# Fitting a minibinder to a DUF1330 surface

The target is a bacterial DUF1330 domain-containing protein, and the surface the binder covers consists of a helix and the neighbouring strands. Phenylalanines form a hydrophobic patch there, accompanied by lysines, arginines and a few acidic residues.

Target sequence: MSSDIPVYMVVNLTVQDAAAYRNYEKGFFAILKRYGGEFLTFDDAHITLEGSKPPNGRMIIFKFPSEEQATSWYADPEYQTLSEFRRQGTQLEYLTLLHGLPARA

Starting minibinder, 91 residues: LTEFERKADRFFEYVMANLTREELEEFSDKINRLFDLLEEGYDQKEAIKKGKSKSITVSQKEIEELFNEIAGNDPIAKKYFDEVIYLIYYQ

In silico complex, binder last:
């Protein structure tokens, strides 16, 4: 639908095996773009200005045009097979879907 | 992560995020080759520092040619690329 609400994937992880994680990254972007995903950032040098639970490791943000595309991406068997490299190479704190706001009419 | 790993990741992520799906398919083998050579070159640099090798045999010219084909007209990509090259050949 043209009024779909975008979703944002927010990831916090620590890379423990760089070679394994690189294998994940080599396939990640093509699958992301297949589902309309847009990579927004990764950050190993984030700054927590307030709060008692600063994230550790890497923060990653990417975006899908709709929740349907995000859930289809995550359910894709090719993505799930690829994601074993991420599981081998990182300690994952979370991979979380955030709902965006609808566009202003 | 080592300094090399952080800078190589920044370079890789920037390049991959800015290519279209069609460009990712077109350049896939060259991208893989480029990063394999960068990693091999860095491994050779570290071996030299440890007295286990005498020279870097990975061709800087081949690395630069691959980079230029993939992202040679992107000055931000060039900045990240140069930071990685520095760690291998000029540090």

The binder's helix 1 lies across target F29, F39 and F42, while its helix 2 follows the basic target residues R22, K26, K33 and R34. All structures here are computer models, and all binding effects are predicted from them rather than measured.

## 1. E13Y

The first variant puts tyrosine in place of binder E13, which rests against target F29 and F42 and sits near the like charge of target E25. Against the best design so far, here the starting one, E13Y likely wins on predicted binding, and it is carried forward.

Y13 hydrogen-bonds to target Y21 and E25 and lies against E25, F29, F39 and F42, while binder N32 loses its packing with target K26. Tyrosine probably suits this site because its ring matches the aromatic patch and its hydroxyl replaces charge repulsion with hydrogen bonding.

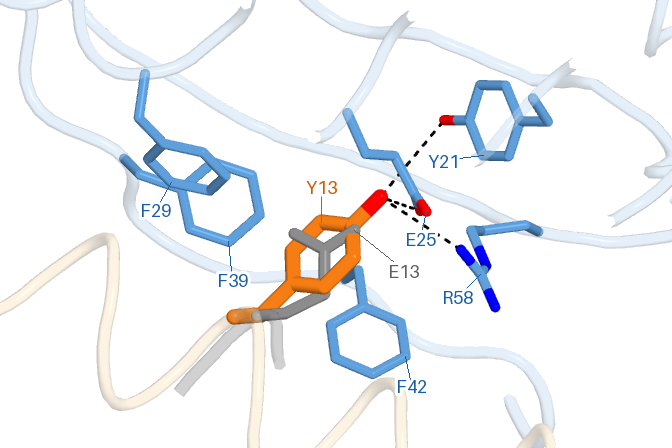
E13Y, with the old side chain in gray, the new one in orange, and target Y21, E25, F29, F39, F42 and R58 in blue. Throughout, dashed lines are the polar contacts of just the one model drawn; the discussion ignores those that don't recur across predictions.

## 2. R10Y

Binder R10, on helix 1, leans on target F42. With R10Y, predicted binding is essentially unchanged relative to the best design so far, so R10 stays.

Y10 also meets F42, and binder R6 gains a salt bridge to target D44. The ring apparently offers F42 little that arginine's long side chain does not already supply.

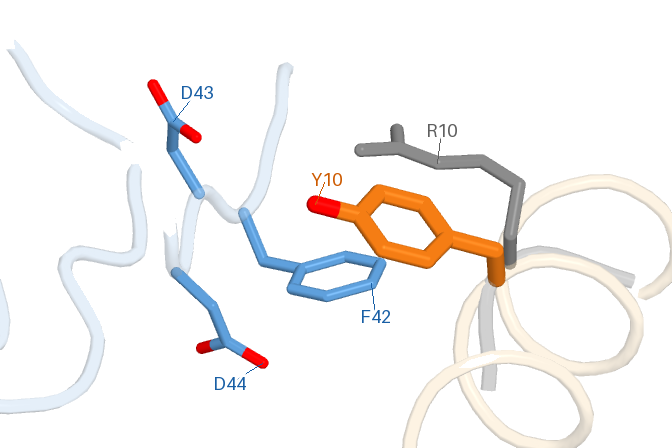
R10Y beside target F42, D43 and D44.

## 3. E5D

This substitution shortens binder E5, a helix 1 residue that only grazes target A18. The binder with E5D is a stronger predicted hit than the best design so far, and D5 is kept.

D5 forms a salt bridge with target R22, suggesting that the shorter side chain places its charge more usefully. Other shifts may contribute: binder F35 settles against target R22 and K26, while binder F12 leaves target E25 and F29.

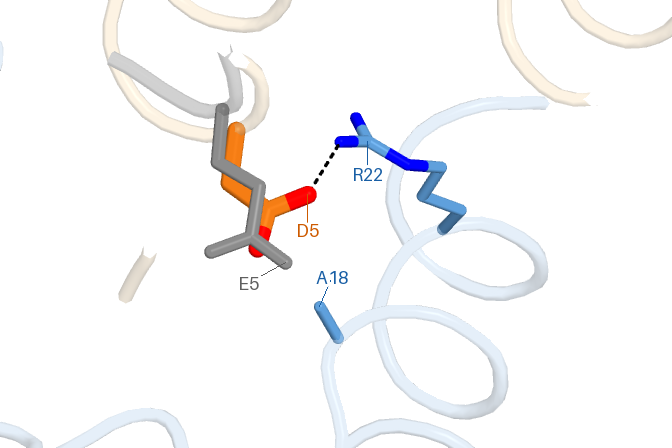
E5D with target A18 and R22.

## 4. D9Q

Binder D9, on helix 1, forms salt bridges with target R22 and R58 and touches F42, but also lies near the acidic E25. Against the best design so far, D9Q likely loses on predicted binding and is dropped.

Q9 has only a hydrogen bond to R58. Binder F12 regains its contacts, but F35 comes away from the target and Y13 loses its bond to target Y21. The salt bridges seem to outweigh any repulsion from E25.

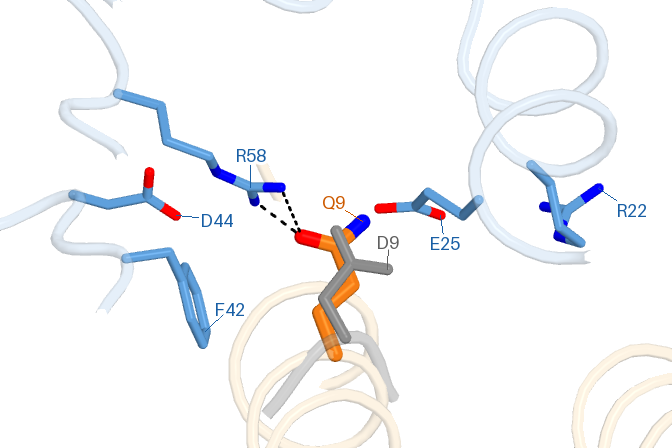
D9Q among target R22, E25, F42, D44 and R58.

## 5. R6Y

Binder R6, also on helix 1, rests against target D44. With R6Y, computed binding stays about level with the best design so far, and R6 remains.

Y6 reaches target F42 as well as D44, but the salt bridge between binder D5 and target R22 disappears, as does the packing of binder D9 against target R58. Gains and losses may cancel.

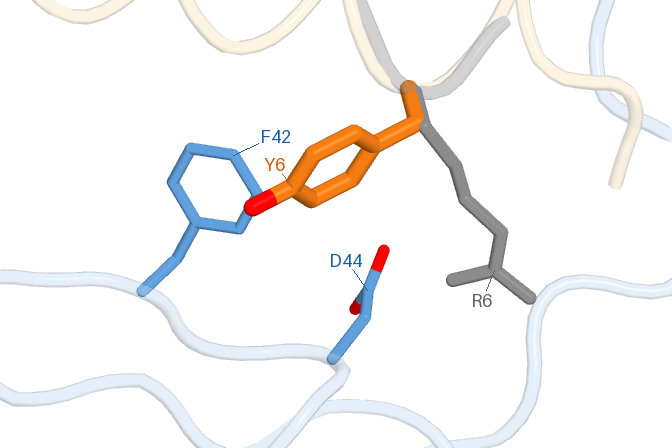
R6Y next to target F42 and D44.

## 6. M16I

Binder M16, on helix 1, lies against target F29. The binder with M16I is a weaker predicted hit than the best design so far, so methionine stays.

I16 still touches F29, and binder L24 gains contact with target A30, so the contacts do not explain the decline. Isoleucine branches close to the backbone and may fit this helical site less easily than flexible methionine.

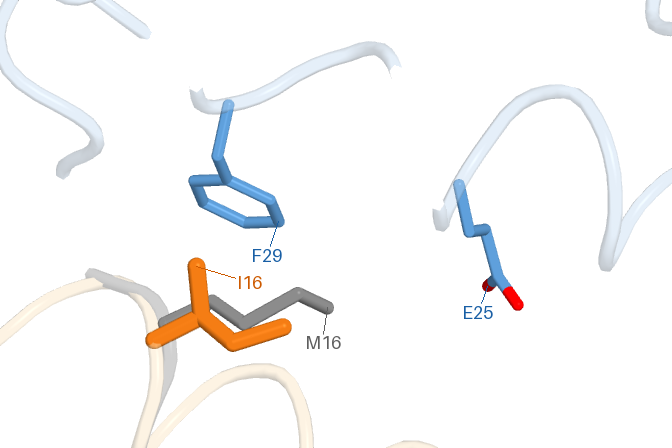
M16I with target E25 and F29.

## 7. F35W

On helix 2, binder F35 sits against target R22 and K26. Against the best design so far, F35W likely wins on predicted binding by a large margin, and it is carried forward.

W35 retains those partners and adds target E25. The larger ring plausibly covers more of the hydrocarbon stems of these charged residues. Elsewhere, binder M16 gains a backbone hydrogen bond to target K33 and binder L24 meets target A30, although binder Y13 loses its bond to target Y21.

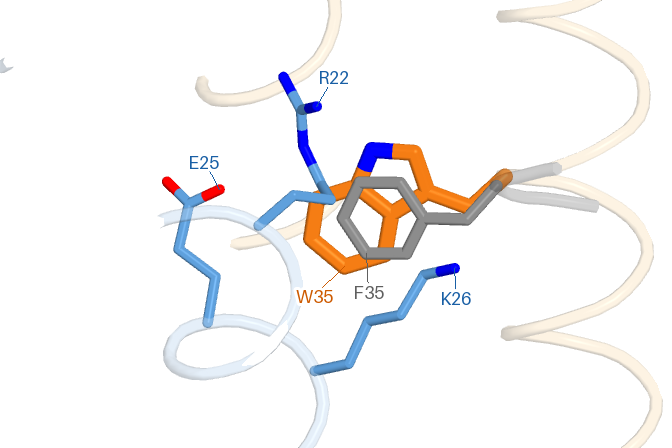
F35W alongside target R22, E25 and K26.

## 8. A8L and R21L

Binder A8, on helix 1, has no lasting contact with the target, while binder R21, on helix 2, touches target K33 and R34. With A8L and R21L together, modelled binding is much the same as for the best design so far, and this variant is set aside.

L8 likewise finds no stable partner. L21 adds target A30 to arginine's contacts, but binder M16 loses its backbone bond to K33. The separate effects of the substitutions cannot be read from this pair.

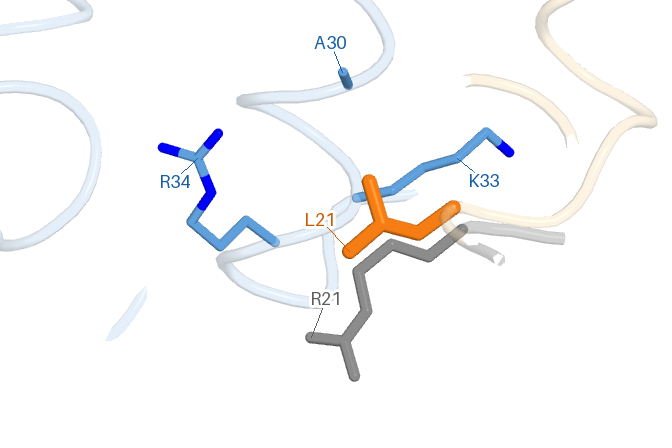
R21L with target A30, K33 and R34.

## 9. Y13F and N32E

At this stage binder Y13 hydrogen-bonds to target E25 and R58 from the aromatic patch, and binder N32, on helix 2, just brushes target K26. The binder with Y13F and N32E is a weaker predicted hit than the best design so far, and neither is kept.

F13 preserves the packing but cannot make those hydrogen bonds, and E32 makes no persistent contact. The missing hydroxyl is a plausible cause, though N32E may share responsibility.

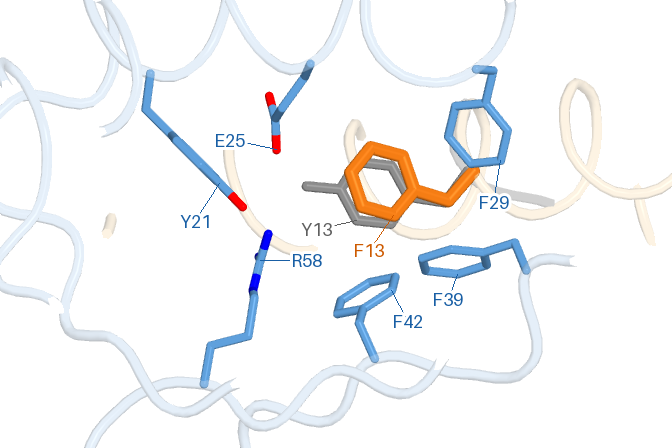
Y13F among target Y21, E25, F29, F39, F42 and R58.

## 10. L19M

Binder L19, in the loop between helices 1 and 2, makes a backbone hydrogen bond to target K33. Against the best design so far, L19M likely ties on predicted binding, so L19 stays.

M19 keeps the bond, as expected for a main-chain interaction. Binder M16 loses its own bond to K33 and binder L24 leaves target A30, with little apparent cost.

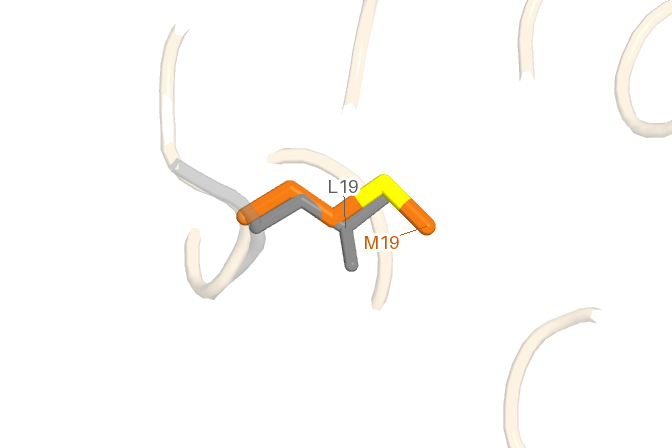
L19M, with no target residue near enough to be drawn.

## 11. M16H

Binder M16 now combines its contact with target F29 and a backbone bond to target K33. With M16H, predicted binding deteriorates relative to the best design so far, and the substitution is dropped.

H16 keeps both interactions, but neighbouring binder A17 loses its backbone bond to K33. A rigid, polar ring may sit awkwardly here and disturb the end of the helix.

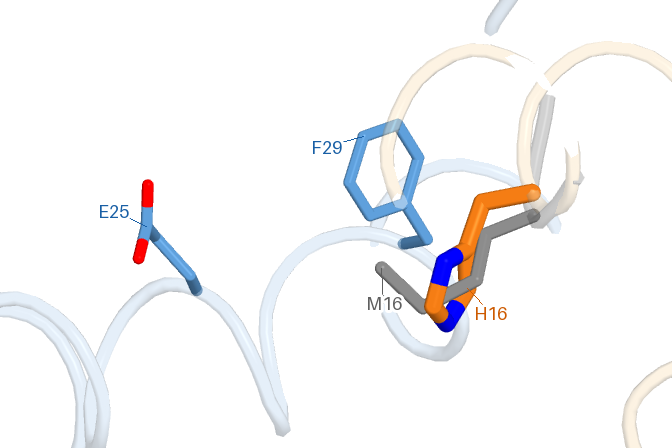
M16H beside target E25 and F29.

## 12. L19F

Phenylalanine replaces binder L19, the loop residue whose backbone bonds to target K33. The binder with L19F is predicted to be a hit comparable to the best design so far, and leucine remains.

F19 holds the same bond, and its ring finds no target partner, which probably explains the lack of gain. Binder M16 loses its bond to K33, and binder R21 and L24 lose their packing with target K33 and A30, respectively.

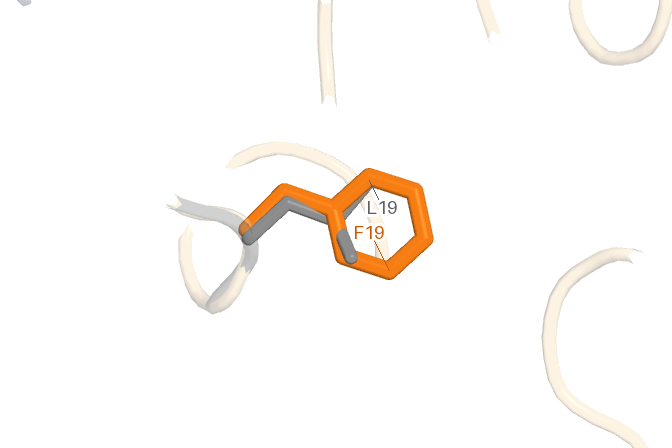
L19F, with no target residue in drawing range.

## 13. R21L and E39V

Both positions lie on helix 2: binder R21 touches target K33 and R34, and binder E39 rests against target R22 in a salt bridge. Against the best design so far, R21L with E39V likely wins on predicted binding, and both are carried forward.

L21 contacts target A30, K33 and R34, V39 stays against R22 without the salt bridge, and binder N32 regains its packing with target K26. Nonpolar contact with these side chains may be what helps. The earlier tie for R21L with A8L hints at a role for E39V, but neither substitution is tested alone.

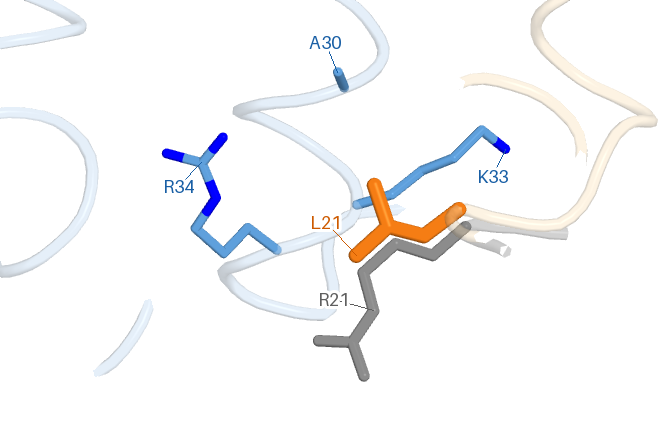
R21L facing target A30, K33 and R34.

## 14. L19W

Tryptophan replaces binder L19, which still meets target K33 through its backbone. With L19W, computed binding holds about steady relative to the best design so far, and the substitution is not adopted.

W19 retains that bond, while binder M16 loses its own. Even this large ring gains no contact, suggesting that the side chain points away from the target.

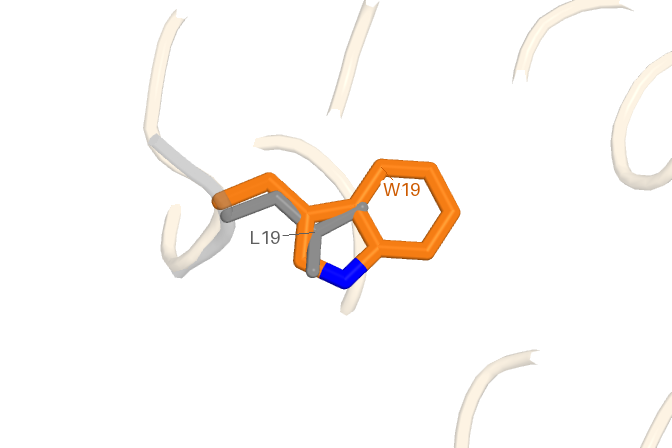
L19W, with no target residue close enough to show.

## 15. M16Q

Glutamine replaces binder M16, which touches target F29 and bonds through its backbone to target K33. The binder with M16Q is predicted to be a hit on a par with the best design so far, so M16 stays.

Q16 reproduces both interactions. Since glutamine is tolerated where isoleucine and histidine are not, an unbranched, flexible shape appears to matter more here than hydrophobicity.

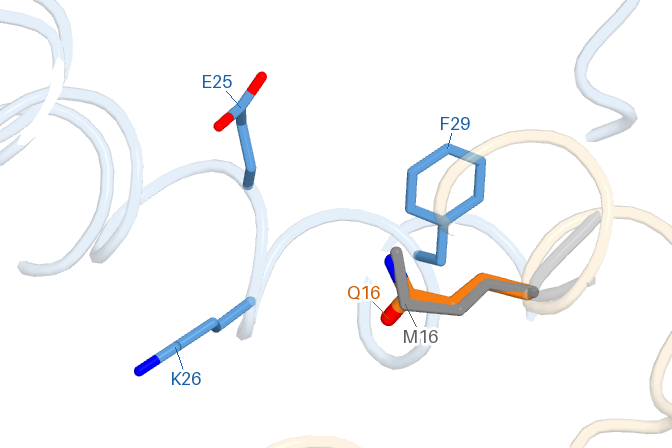
M16Q with target E25, K26 and F29.

## 16. L19M and E62I

Binder L19 has its backbone bond to target K33, whereas binder E62, on helix 3, has no consistent target partner. Against the best design so far, L19M with E62I likely ties on predicted binding, and neither is kept.

M19 preserves the bond and I62 gains no stable contact, so both side chains probably lie outside the interface.

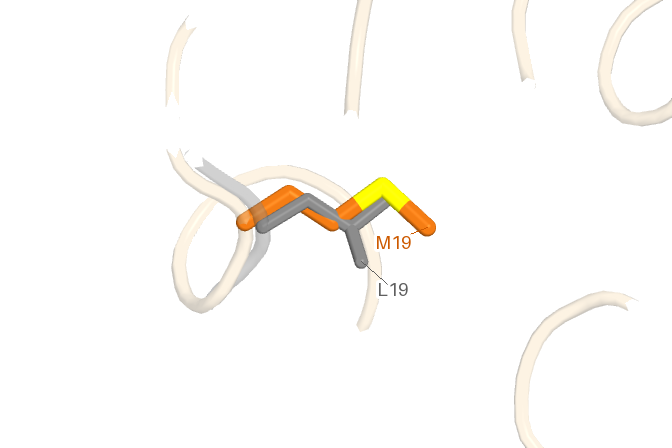
L19M, with no target residue near enough to appear.

## 17. R6K

Lysine replaces binder R6, which lies against target D44. With R6K, modelled binding is about unchanged relative to the best design so far, and R6 remains.

K6 touches D44 too, and one long, positive side chain seems to serve as well as the other.

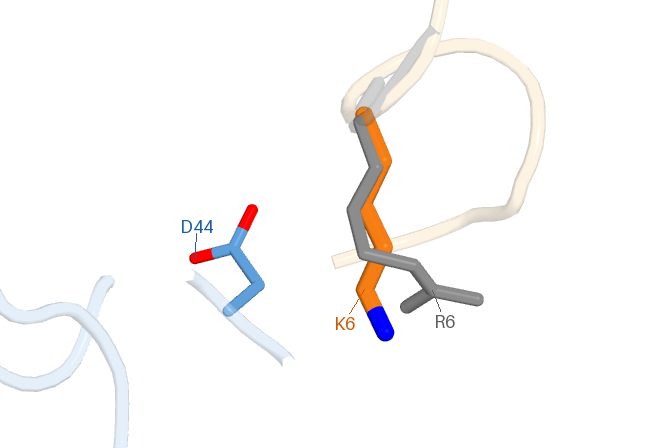
R6K next to target D44.

## What this target wants from a binder

The best design overall carries E5D, Y13 from E13Y, R21L, F35W and E39V. Its predicted binding is far better than that of the starting design, and its interface is modelled with confidence.

Final sequence: LTEFDRKADRFFYYVMANLTLEELEEFSDKINRLWDLLVEGYDQKEAIKKGKSKSITVSQKEIEELFNEIAGNDPIAKKYFDEVIYLIYYQ

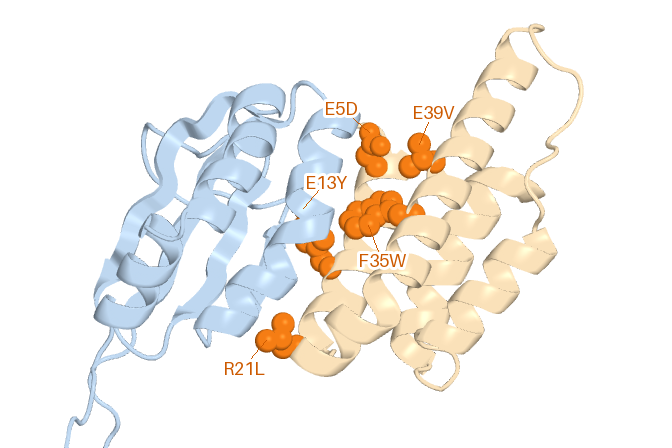
The whole final complex, with the target in pale blue, the binder in pale orange and the side chains that differ from the start as orange spheres.

On the binder's helix 1, the predictions favor tyrosine at position 13, with its ring against target F29, F39 and F42 and its hydroxyl bonded to E25 and R58. They also favor aspartates at positions 5 and 9, paired with target R22 and R58, and a flexible, unbranched side chain at 16.

On helix 2, they favor covering the stems of the target's charged residues, most clearly with tryptophan at 35. Leucine at 21 and valine at 39 are favored as a pair. Binder L24 and the salt bridge from binder D36 to target K26 also belong to the interface, though no variant tests them.

Target K33 is held by the binder's backbone at positions 16, 17 and 19, and the side chains tried at 6, 10 and 19 make little predicted difference. The changes to avoid, according to the predictions, are glutamate at 13, glutamine at 9, isoleucine or histidine at 16, and Y13F combined with N32E.